# Nanobody design against a RelE/StbE family toxin

The target was a RelE/StbE family addiction module toxin from the Terrabacteria group, possibly a single domain of it. All structures and binding effects described here are model predictions, and experiments might show otherwise.

Target sequence: MDYKIEFSKKAKKQFKSLPKLFQERLAPQINALASNPRPRGSIQLSGVEEDVYRIRVGDYRIVYEIYDKILLVWIIEMGHRREVYRKK

Starting nanobody (VHH): QVQLQESGGGLVQAGGSLRLSCAASGRTFSIRMMAWFRQTPGKEREFVAAILWSAEFTLYADSVKGRLTISRGNAKNTVSLQMNVLKPDDTAVYYCAADTWEERNSIAYWGQGTQVTVSS

The two are predicted to dock like this:
Amino acid sequence: MDYKIEFSKKAKKQFKSLPKLFQERLAPQINALASNPRPRGSIQLSGVEEDVYRIRVGDYRIVYEIYDKILLVWIIEMGHRREVYRKK
Amino acid sequence: QVQLQESGGGLVQAGGSLRLSCAASGRTFSIRMMAWFRQTPGKEREFVAAILWSAEFTLYADSVKGRLTISRGNAKNTVSLQMNVLKPDDTAVYYCAADTWEERNSIAYWGQGTQVTVSS
Repeated sequence: MDYKIEFSKKAKKQFKSLPKLFQERLAPQINALASNPRPRGSIQLSGVEEDVYRIRVGDYRIVYEIYDKILLVWIIEMGHRREVYRKK
Repeated sequence: QVQLQESGGGLVQAGGSLRLSCAASGRTFSIRMMAWFRQTPGKEREFVAAILWSAEFTLYADSVKGRLTISRGNAKNTVSLQMNVLKPDDTAVYYCAADTWEERNSIAYWGQGTQVTVSS
């Protein structure tokens, strides 16, 4: 039972902008979500208007949604843990 | 609560086309995704197509890729399924379904279904 992995426009841009070495580090972790969308260490980011999950790969975070009934993992965005997200 | 109403089913010859429509009403602001499923007697409902509401991203089952197109309809809170080059194997009851943020990771709302029959 494998989920499809699909990327938002934002996430595609973010991934393509990474140095090749980082793409090679992140891709296996993203692809692993297909067989296990809630891996050990994943965190559900709960809020009134959000139902999203997060995993970490080194200093990067990947934020995604899960649609179990259509077997889809929707990658919303990814970014350096660096303070861009924290400053907001 | 969301209510779903399908329309547009009917009888069509193989190779023909149909356009299904689904209108959502009620608490539509919380819709996360709308989808089409289909079912033949004695089998479980199978996924056909979905559209992620905010992103307008579309996803299809492999068996229908290139022949069926899901899109937002012209009317508010409506989705359409354009069905082209229909085959007898596409004969089924087609159900509209919706997922909402309040009832995450489940499809909580289903329409009553519309019959599509493709004759050879």

Residues are numbered sequentially along each chain, not by an antibody scheme.

The starting design sat across several target strands and their adjoining loops. Binder residues M33, F47, A50, L52, A55, F57 and L59 together covered a hydrophobic patch formed by target Y67, I70, L72 and W74. In CDR1, R32 made a salt bridge with target D51, hydrogen-bonded to the backbone of target I66 and lay against Y67. CDR3 placed W101 against target D51 and I107 against target K69, while framework K65 sat near the similarly charged target K4.

## CDR3 and CDR1 around target D51 and I66

Trial 1 made the substitution R104P in CDR3, and predicted affinity increased. The arginine had only grazed target E50, whereas proline rested against target D51, and binder W101 gained a contact with target E49. A positive charge might seem well suited to this acidic stretch, but the arginine had formed no salt bridge there. Proline restricts the backbone and may have held the loop in a shape that fitted better. This variant became the current lead.

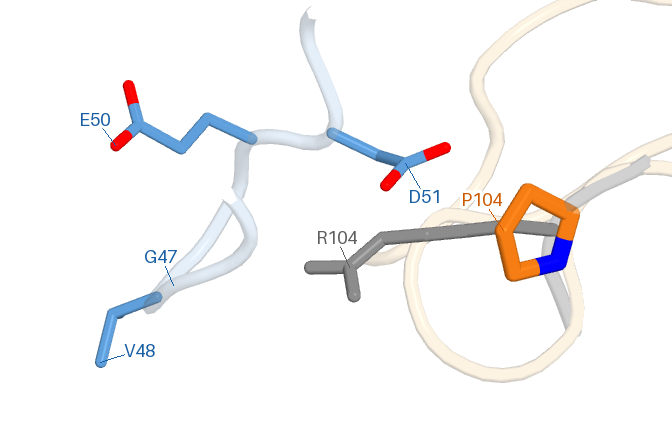
The R104P substitution with target G47, V48, E50 and D51, showing the old side chain in gray, the new one in orange and target residues in blue. Dashes in these pictures mark polar contacts in a single prediction; some don't hold up in repeat predictions, and the text doesn't count them.

Trial 2, N105G, gave a predicted loss. Binder N105 had hydrogen-bonded to the backbone of target I66 and D68 and packed against Y67 and D68. Glycine kept only marginal contact with target D51, D68 and K69. The likely cost was the missing amide, a group well suited to pairing with exposed backbone, though added loop flexibility may also have mattered. N105 was retained.

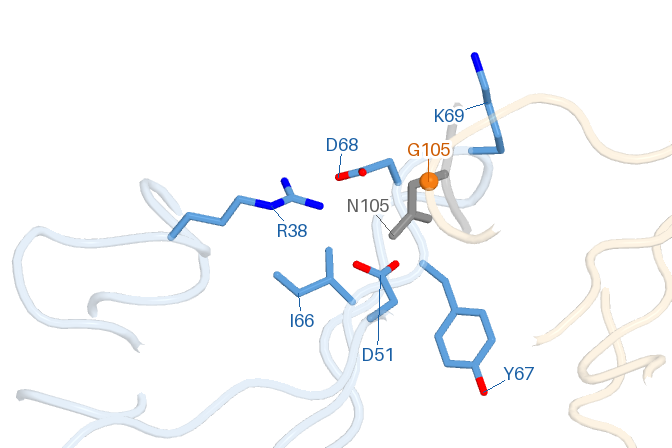
N105G shown with target R38, D51, I66, Y67, D68 and K69.

In trial 3, R32L/P104F made the modelled interaction much weaker. In the current lead, R32 had bonded to the target I66 backbone and leaned on Y67, while P104 had touched target D51. The variant could not be placed reliably, so its contacts are unknown. Leucine cannot supply arginine's side-chain hydrogen bond, and phenylalanine adds bulk while releasing proline's backbone constraint. Either could have been responsible, and neither was kept.

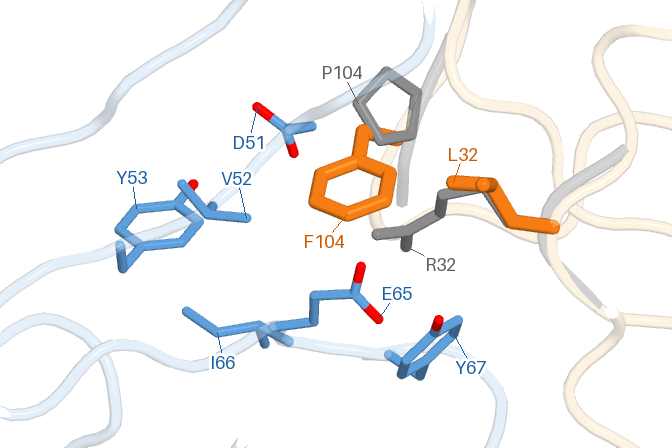
R32L/P104F laid onto the earlier design's pose, with target D51, V52, Y53, E65, I66 and Y67.

## CDR2 and the strand surface around target W74

Trial 4 combined F57L/D99R, and predicted affinity fell sharply. Binder F57 had lain against target E6 and W74, while D99 in CDR3 had only brushed target Y67. No dependable binding arrangement emerged for the variant. Leucine may have covered the tryptophan less well than a flat ring, or the charge reversal at position 99 may have disturbed CDR3. The pair was dropped without the two effects being separated.

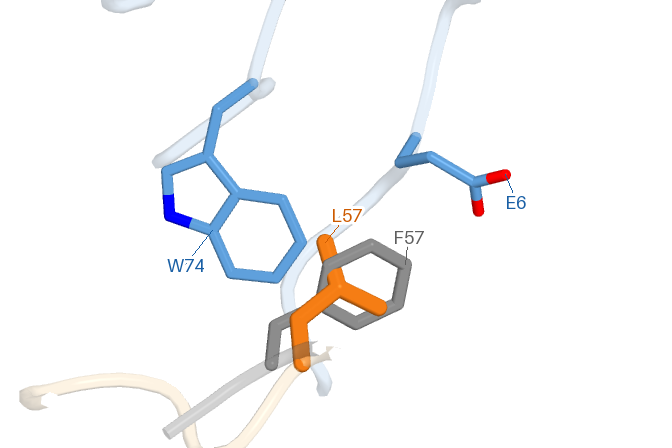
The F57L substitution beside target E6 and W74.

Trial 5, F57Y/L59I, left predicted affinity about the same. Tyrosine preserved the ring's contacts with target E6 and W74 and added a hydrogen bond to E6. Isoleucine still touched target L72 but lacked leucine's contact with target K4. The changes may have offset each other, or both may have been minor, since an exposed hydrogen bond competes with water and often adds little. The current lead stayed as it was.

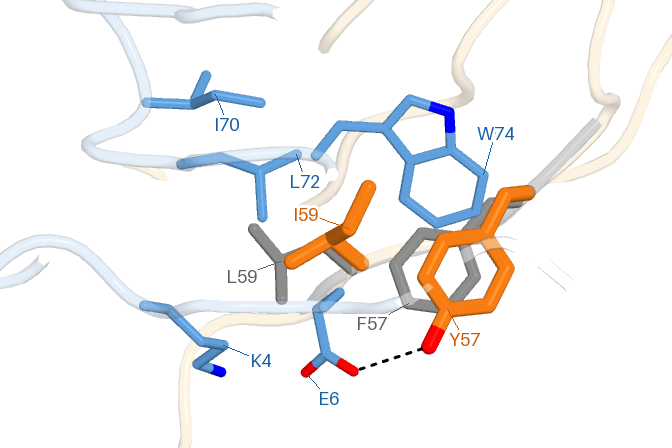
F57Y/L59I with target K4, E6, I70, L72 and W74.

With L52K/F57M, trial 6 produced a large predicted loss. Binder L52 had sat among target Y67, L72 and W74, with F57 alongside on E6 and W74. The variant's position on the target was too uncertain to assign new contacts. Burying a charged lysine in that hydrophobic patch would plausibly be costly, but the aromatic ring at position 57 was removed at the same time. Both substitutions were discarded.

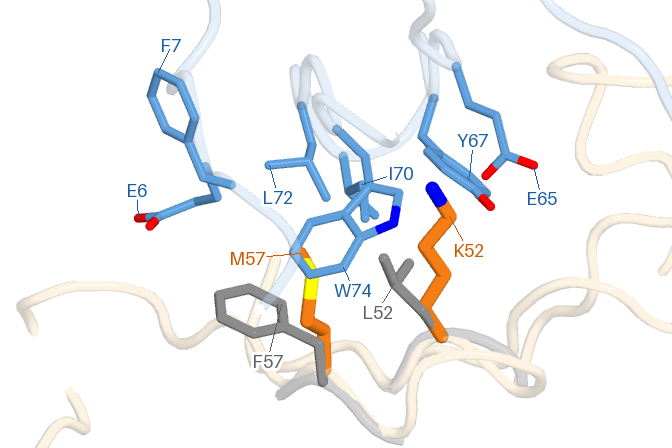
L52K/F57M superimposed on the earlier design's pose, with target E6, F7, E65, Y67, I70, L72 and W74.

## CDR2 and CDR3 near target E49 and W74

The variant in trial 7, F29S/S54R, was predicted to bind more tightly. Neither original residue had made steady contact with the target. Afterward, R54 hydrogen-bonded to the backbone of target E49, S29 lightly touched the same residue, and binder W101 gained packing against target D51. Arginine's length probably let it reach a loop that serine could not, although a contribution from F29S cannot be excluded. Both were carried into the current lead.

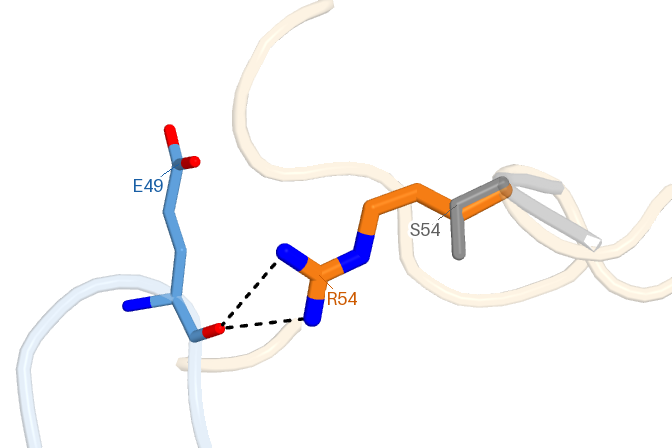
The S54R substitution beside target E49.

Trial 8 introduced A55S, with no appreciable change in the modelled interaction. Serine lay against target W74 just as alanine had. This suggests that a small side chain sufficed here, with or without a hydroxyl. Alanine stayed.

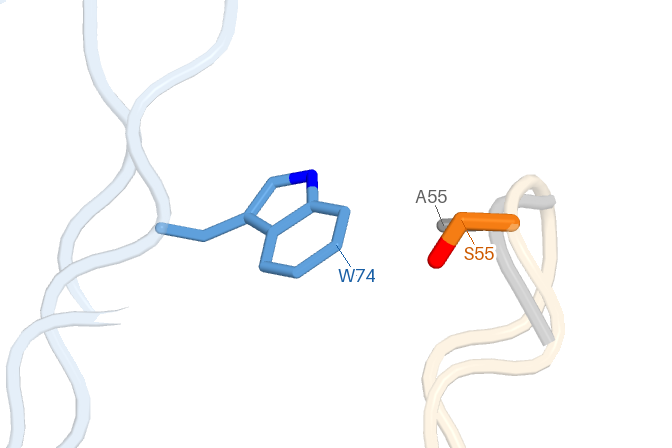
A55S shown with target W74.

In trial 9, W101Y was also predicted to be roughly neutral. Tryptophan had spanned target E49, E50, D51 and E65, while the smaller tyrosine covered only E49 and E50. Binder R54 meanwhile gained a salt bridge with target E49, which may have compensated for the reduced coverage. The current lead kept W101.

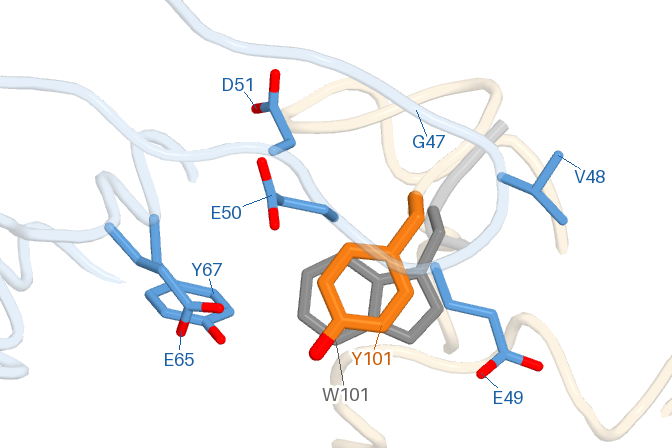
W101Y with target G47, V48, E49, E50, D51, E65 and Y67.

Trial 10 paired R54P/F57W, and the variant was predicted to bind far more weakly. R54 had bonded to the target E49 backbone, and F57 had contacted target E6, L72 and W74. No trustworthy pose was available for their replacements. Proline cannot donate that hydrogen bond and might have distorted CDR2, while tryptophan might have been too large for the space phenylalanine filled. Neither was carried forward.

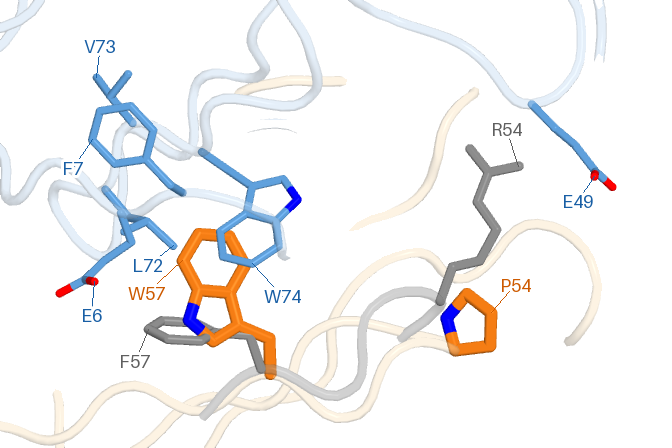
R54P/F57W laid onto the earlier design's pose, with target E6, F7, E49, L72, V73 and W74.

## The target segment from I66 to K69

Trial 11, F57Y/N105H, brought a large decrease in predicted affinity and was set aside. Y57 again hydrogen-bonded to target E6 and packed against E6 and W74, though it lacked F57's contact with L72. H105 lost asparagine's bonds to the target I66 and D68 backbone and only skimmed R38, Q44, Y53 and D68.

Elsewhere, binder R54 lost its bond to target E49, and W101 came away from target E50 and D51. Binder R32 gained packing and a salt bridge with target D51, and binder F37 reached target I70, but these evidently did not compensate. N105H is the likelier cause, because F57Y had been tolerated alongside L59I and removing N105 alone had already given a predicted loss.

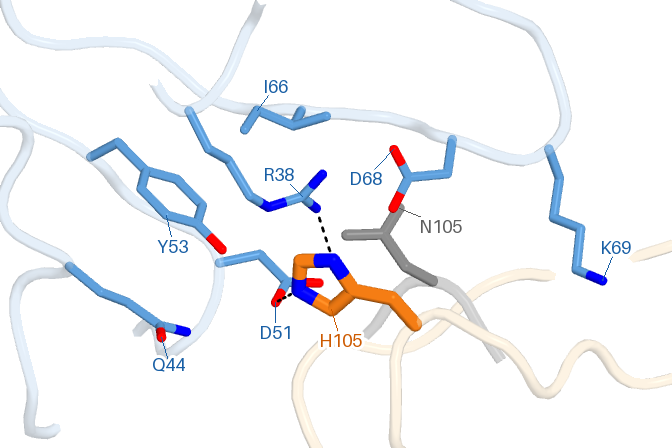
The N105H substitution with target R38, Q44, D51, Y53, I66, D68 and K69.

In trial 12, D99E/I107L strengthened the modelled interaction. E99 touched target Y67 as lightly as aspartate had, and L107 lay against target K69 as isoleucine had. Binder N105 even lost its packing against target Y67, so the contacts do not explain the predicted gain. Leucine's different branching or glutamate's extra length may have subtly improved the fit of CDR3. The pair joined the current lead.

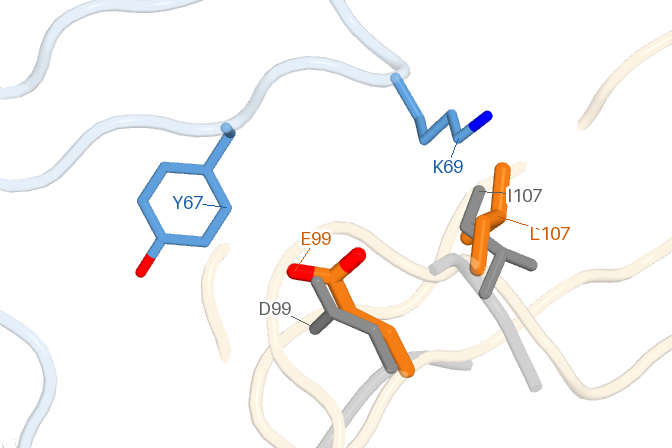
D99E/I107L shown with target Y67 and K69.

Trial 13 made R32S/S106R, which was expected to hurt binding severely. R32 had provided a salt bridge to target D51, a bond to the I66 backbone and packing against Y67, whereas serine made no lasting contact. R106, like the serine before it, only grazed target K69. Binder N105 traded its bond to the target I66 backbone for a hydrogen bond to D68 and contact with D51. Binder R54 and P104 also lost their respective contacts with target E49 and D51. Removal of R32 is the more plausible cause, although a new positive charge near target K69 could have contributed. The current lead was unchanged.

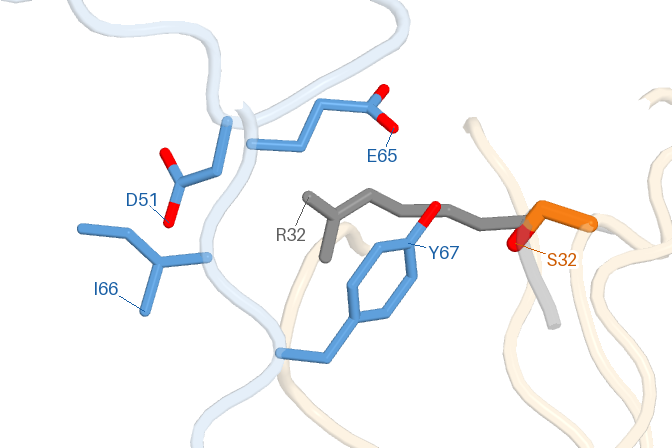
The R32S substitution with target D51, E65, I66 and Y67.

N105H/L107Y, in trial 14, caused a steep predicted loss. Histidine hydrogen-bonded to target R38 and D51 and packed against D51, but gave up the backbone bonds to I66 and D68. Tyrosine failed to maintain leucine's contact with target K69, although binder F37 and the S106 backbone now engaged that lysine. Binder R54 and P104 again lost their target contacts. The new hydrogen bonds apparently could not replace the old arrangement, though the tyrosine may share the blame. Both substitutions were dropped.

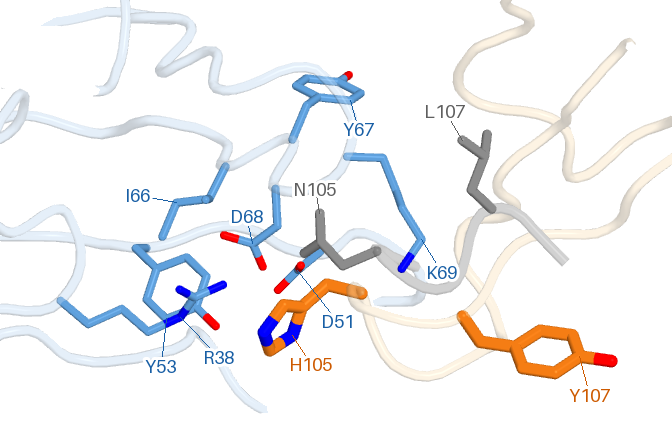
N105H/L107Y with target R38, D51, Y53, I66, Y67, D68 and K69.

Trial 15 tested L107E alone, and predicted affinity decreased. Leucine had packed against target K69, while glutamate made only glancing contact and no salt bridge. Binder F37 and A108 gained contact with that lysine, but R54 and W101 lost their hold on target E49. Lysine has a long hydrocarbon stem, and covering it with a nonpolar side chain appeared more useful here than offering an opposite charge. L107 remained.

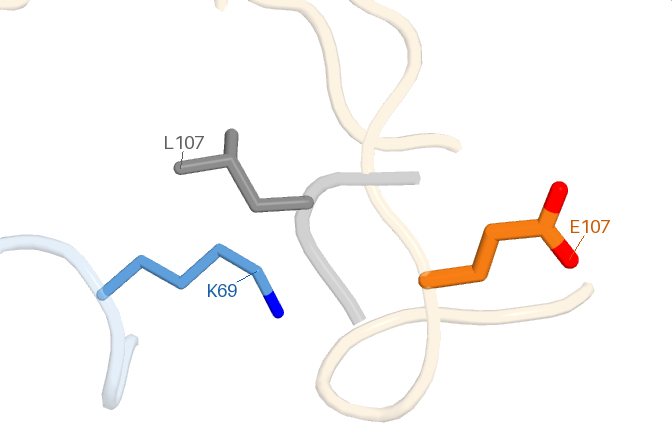
L107E beside target K69, with the old binder laid onto the new pose.

## CDR1 and CDR2 beside target E49

In trial 16, R54T/L107I weakened the modelled interaction. Threonine made no steady target contact, probably being too short to reach the E49 backbone as arginine had. Isoleucine kept the packing against target K69. The lost hydrogen bond is a reasonable explanation, but L107I also reversed part of the favorable pair from trial 12, so the cost cannot be assigned to R54T alone. Neither was kept.

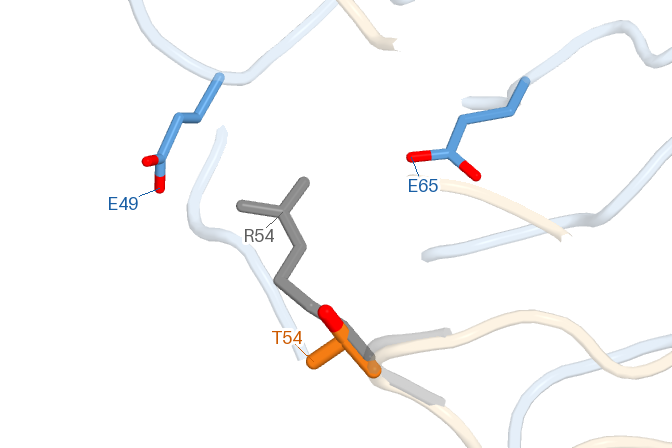
The R54T substitution with target E49 and E65.

Trial 17, S29M, made essentially no difference to predicted affinity. Serine and methionine both only brushed target E49, consistent with a peripheral position where side-chain size mattered little. S29 was retained.

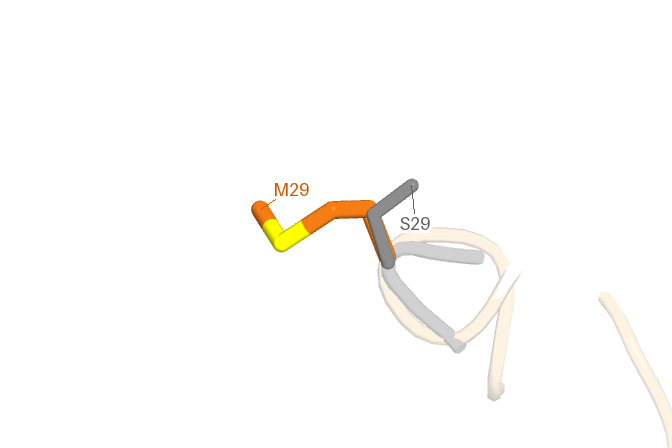
S29M, with no target residue close enough to be drawn.

## The whole interface

The best design was the one from trial 12, carrying F29S/S54R/D99E/R104P/I107L. It was predicted to bind much more tightly than the start, and its interface was modelled with confidence. In that model the framework also engaged target K4, through a salt bridge from D62 and a backbone hydrogen bond from Y60.

Final nanobody: QVQLQESGGGLVQAGGSLRLSCAASGRTSSIRMMAWFRQTPGKEREFVAAILWRAEFTLYADSVKGRLTISRGNAKNTVSLQMNVLKPDDTAVYYCAAETWEEPNSLAYWGQGTQVTVSS

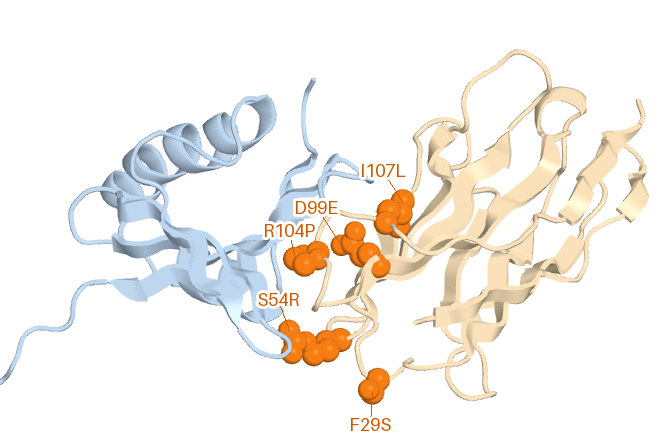
The final complex, with the target in pale blue, the binder in pale orange and side chains that differ from the start as orange spheres.

Against this target, the predictions favored nonpolar coverage of Y67, I70, L72 and W74, centered on binder L52 and a phenylalanine or tyrosine at position 57. They also favored side chains able to hydrogen-bond to the target backbone: binder R32 to I66, N105 to I66 and D68, and R54 to E49. Of these, only N105 was tested by a single substitution. In CDR3 they preferred proline at 104 against target D51 and an aliphatic residue at 107 against target K69, with either tryptophan or tyrosine at 101 on the acidic stretch. Binder positions 29 and 55 tolerated the single substitutions tried.

The predictions argued against replacing binder N105 or putting glutamate at 107. Paired substitutions also cautioned against removing R32 or R54, placing a charge at 52, or using leucine, methionine or tryptophan at 57. Opposite charge alone was a poor guide, since the nonpolar residue was predicted to serve better at both 104 and 107.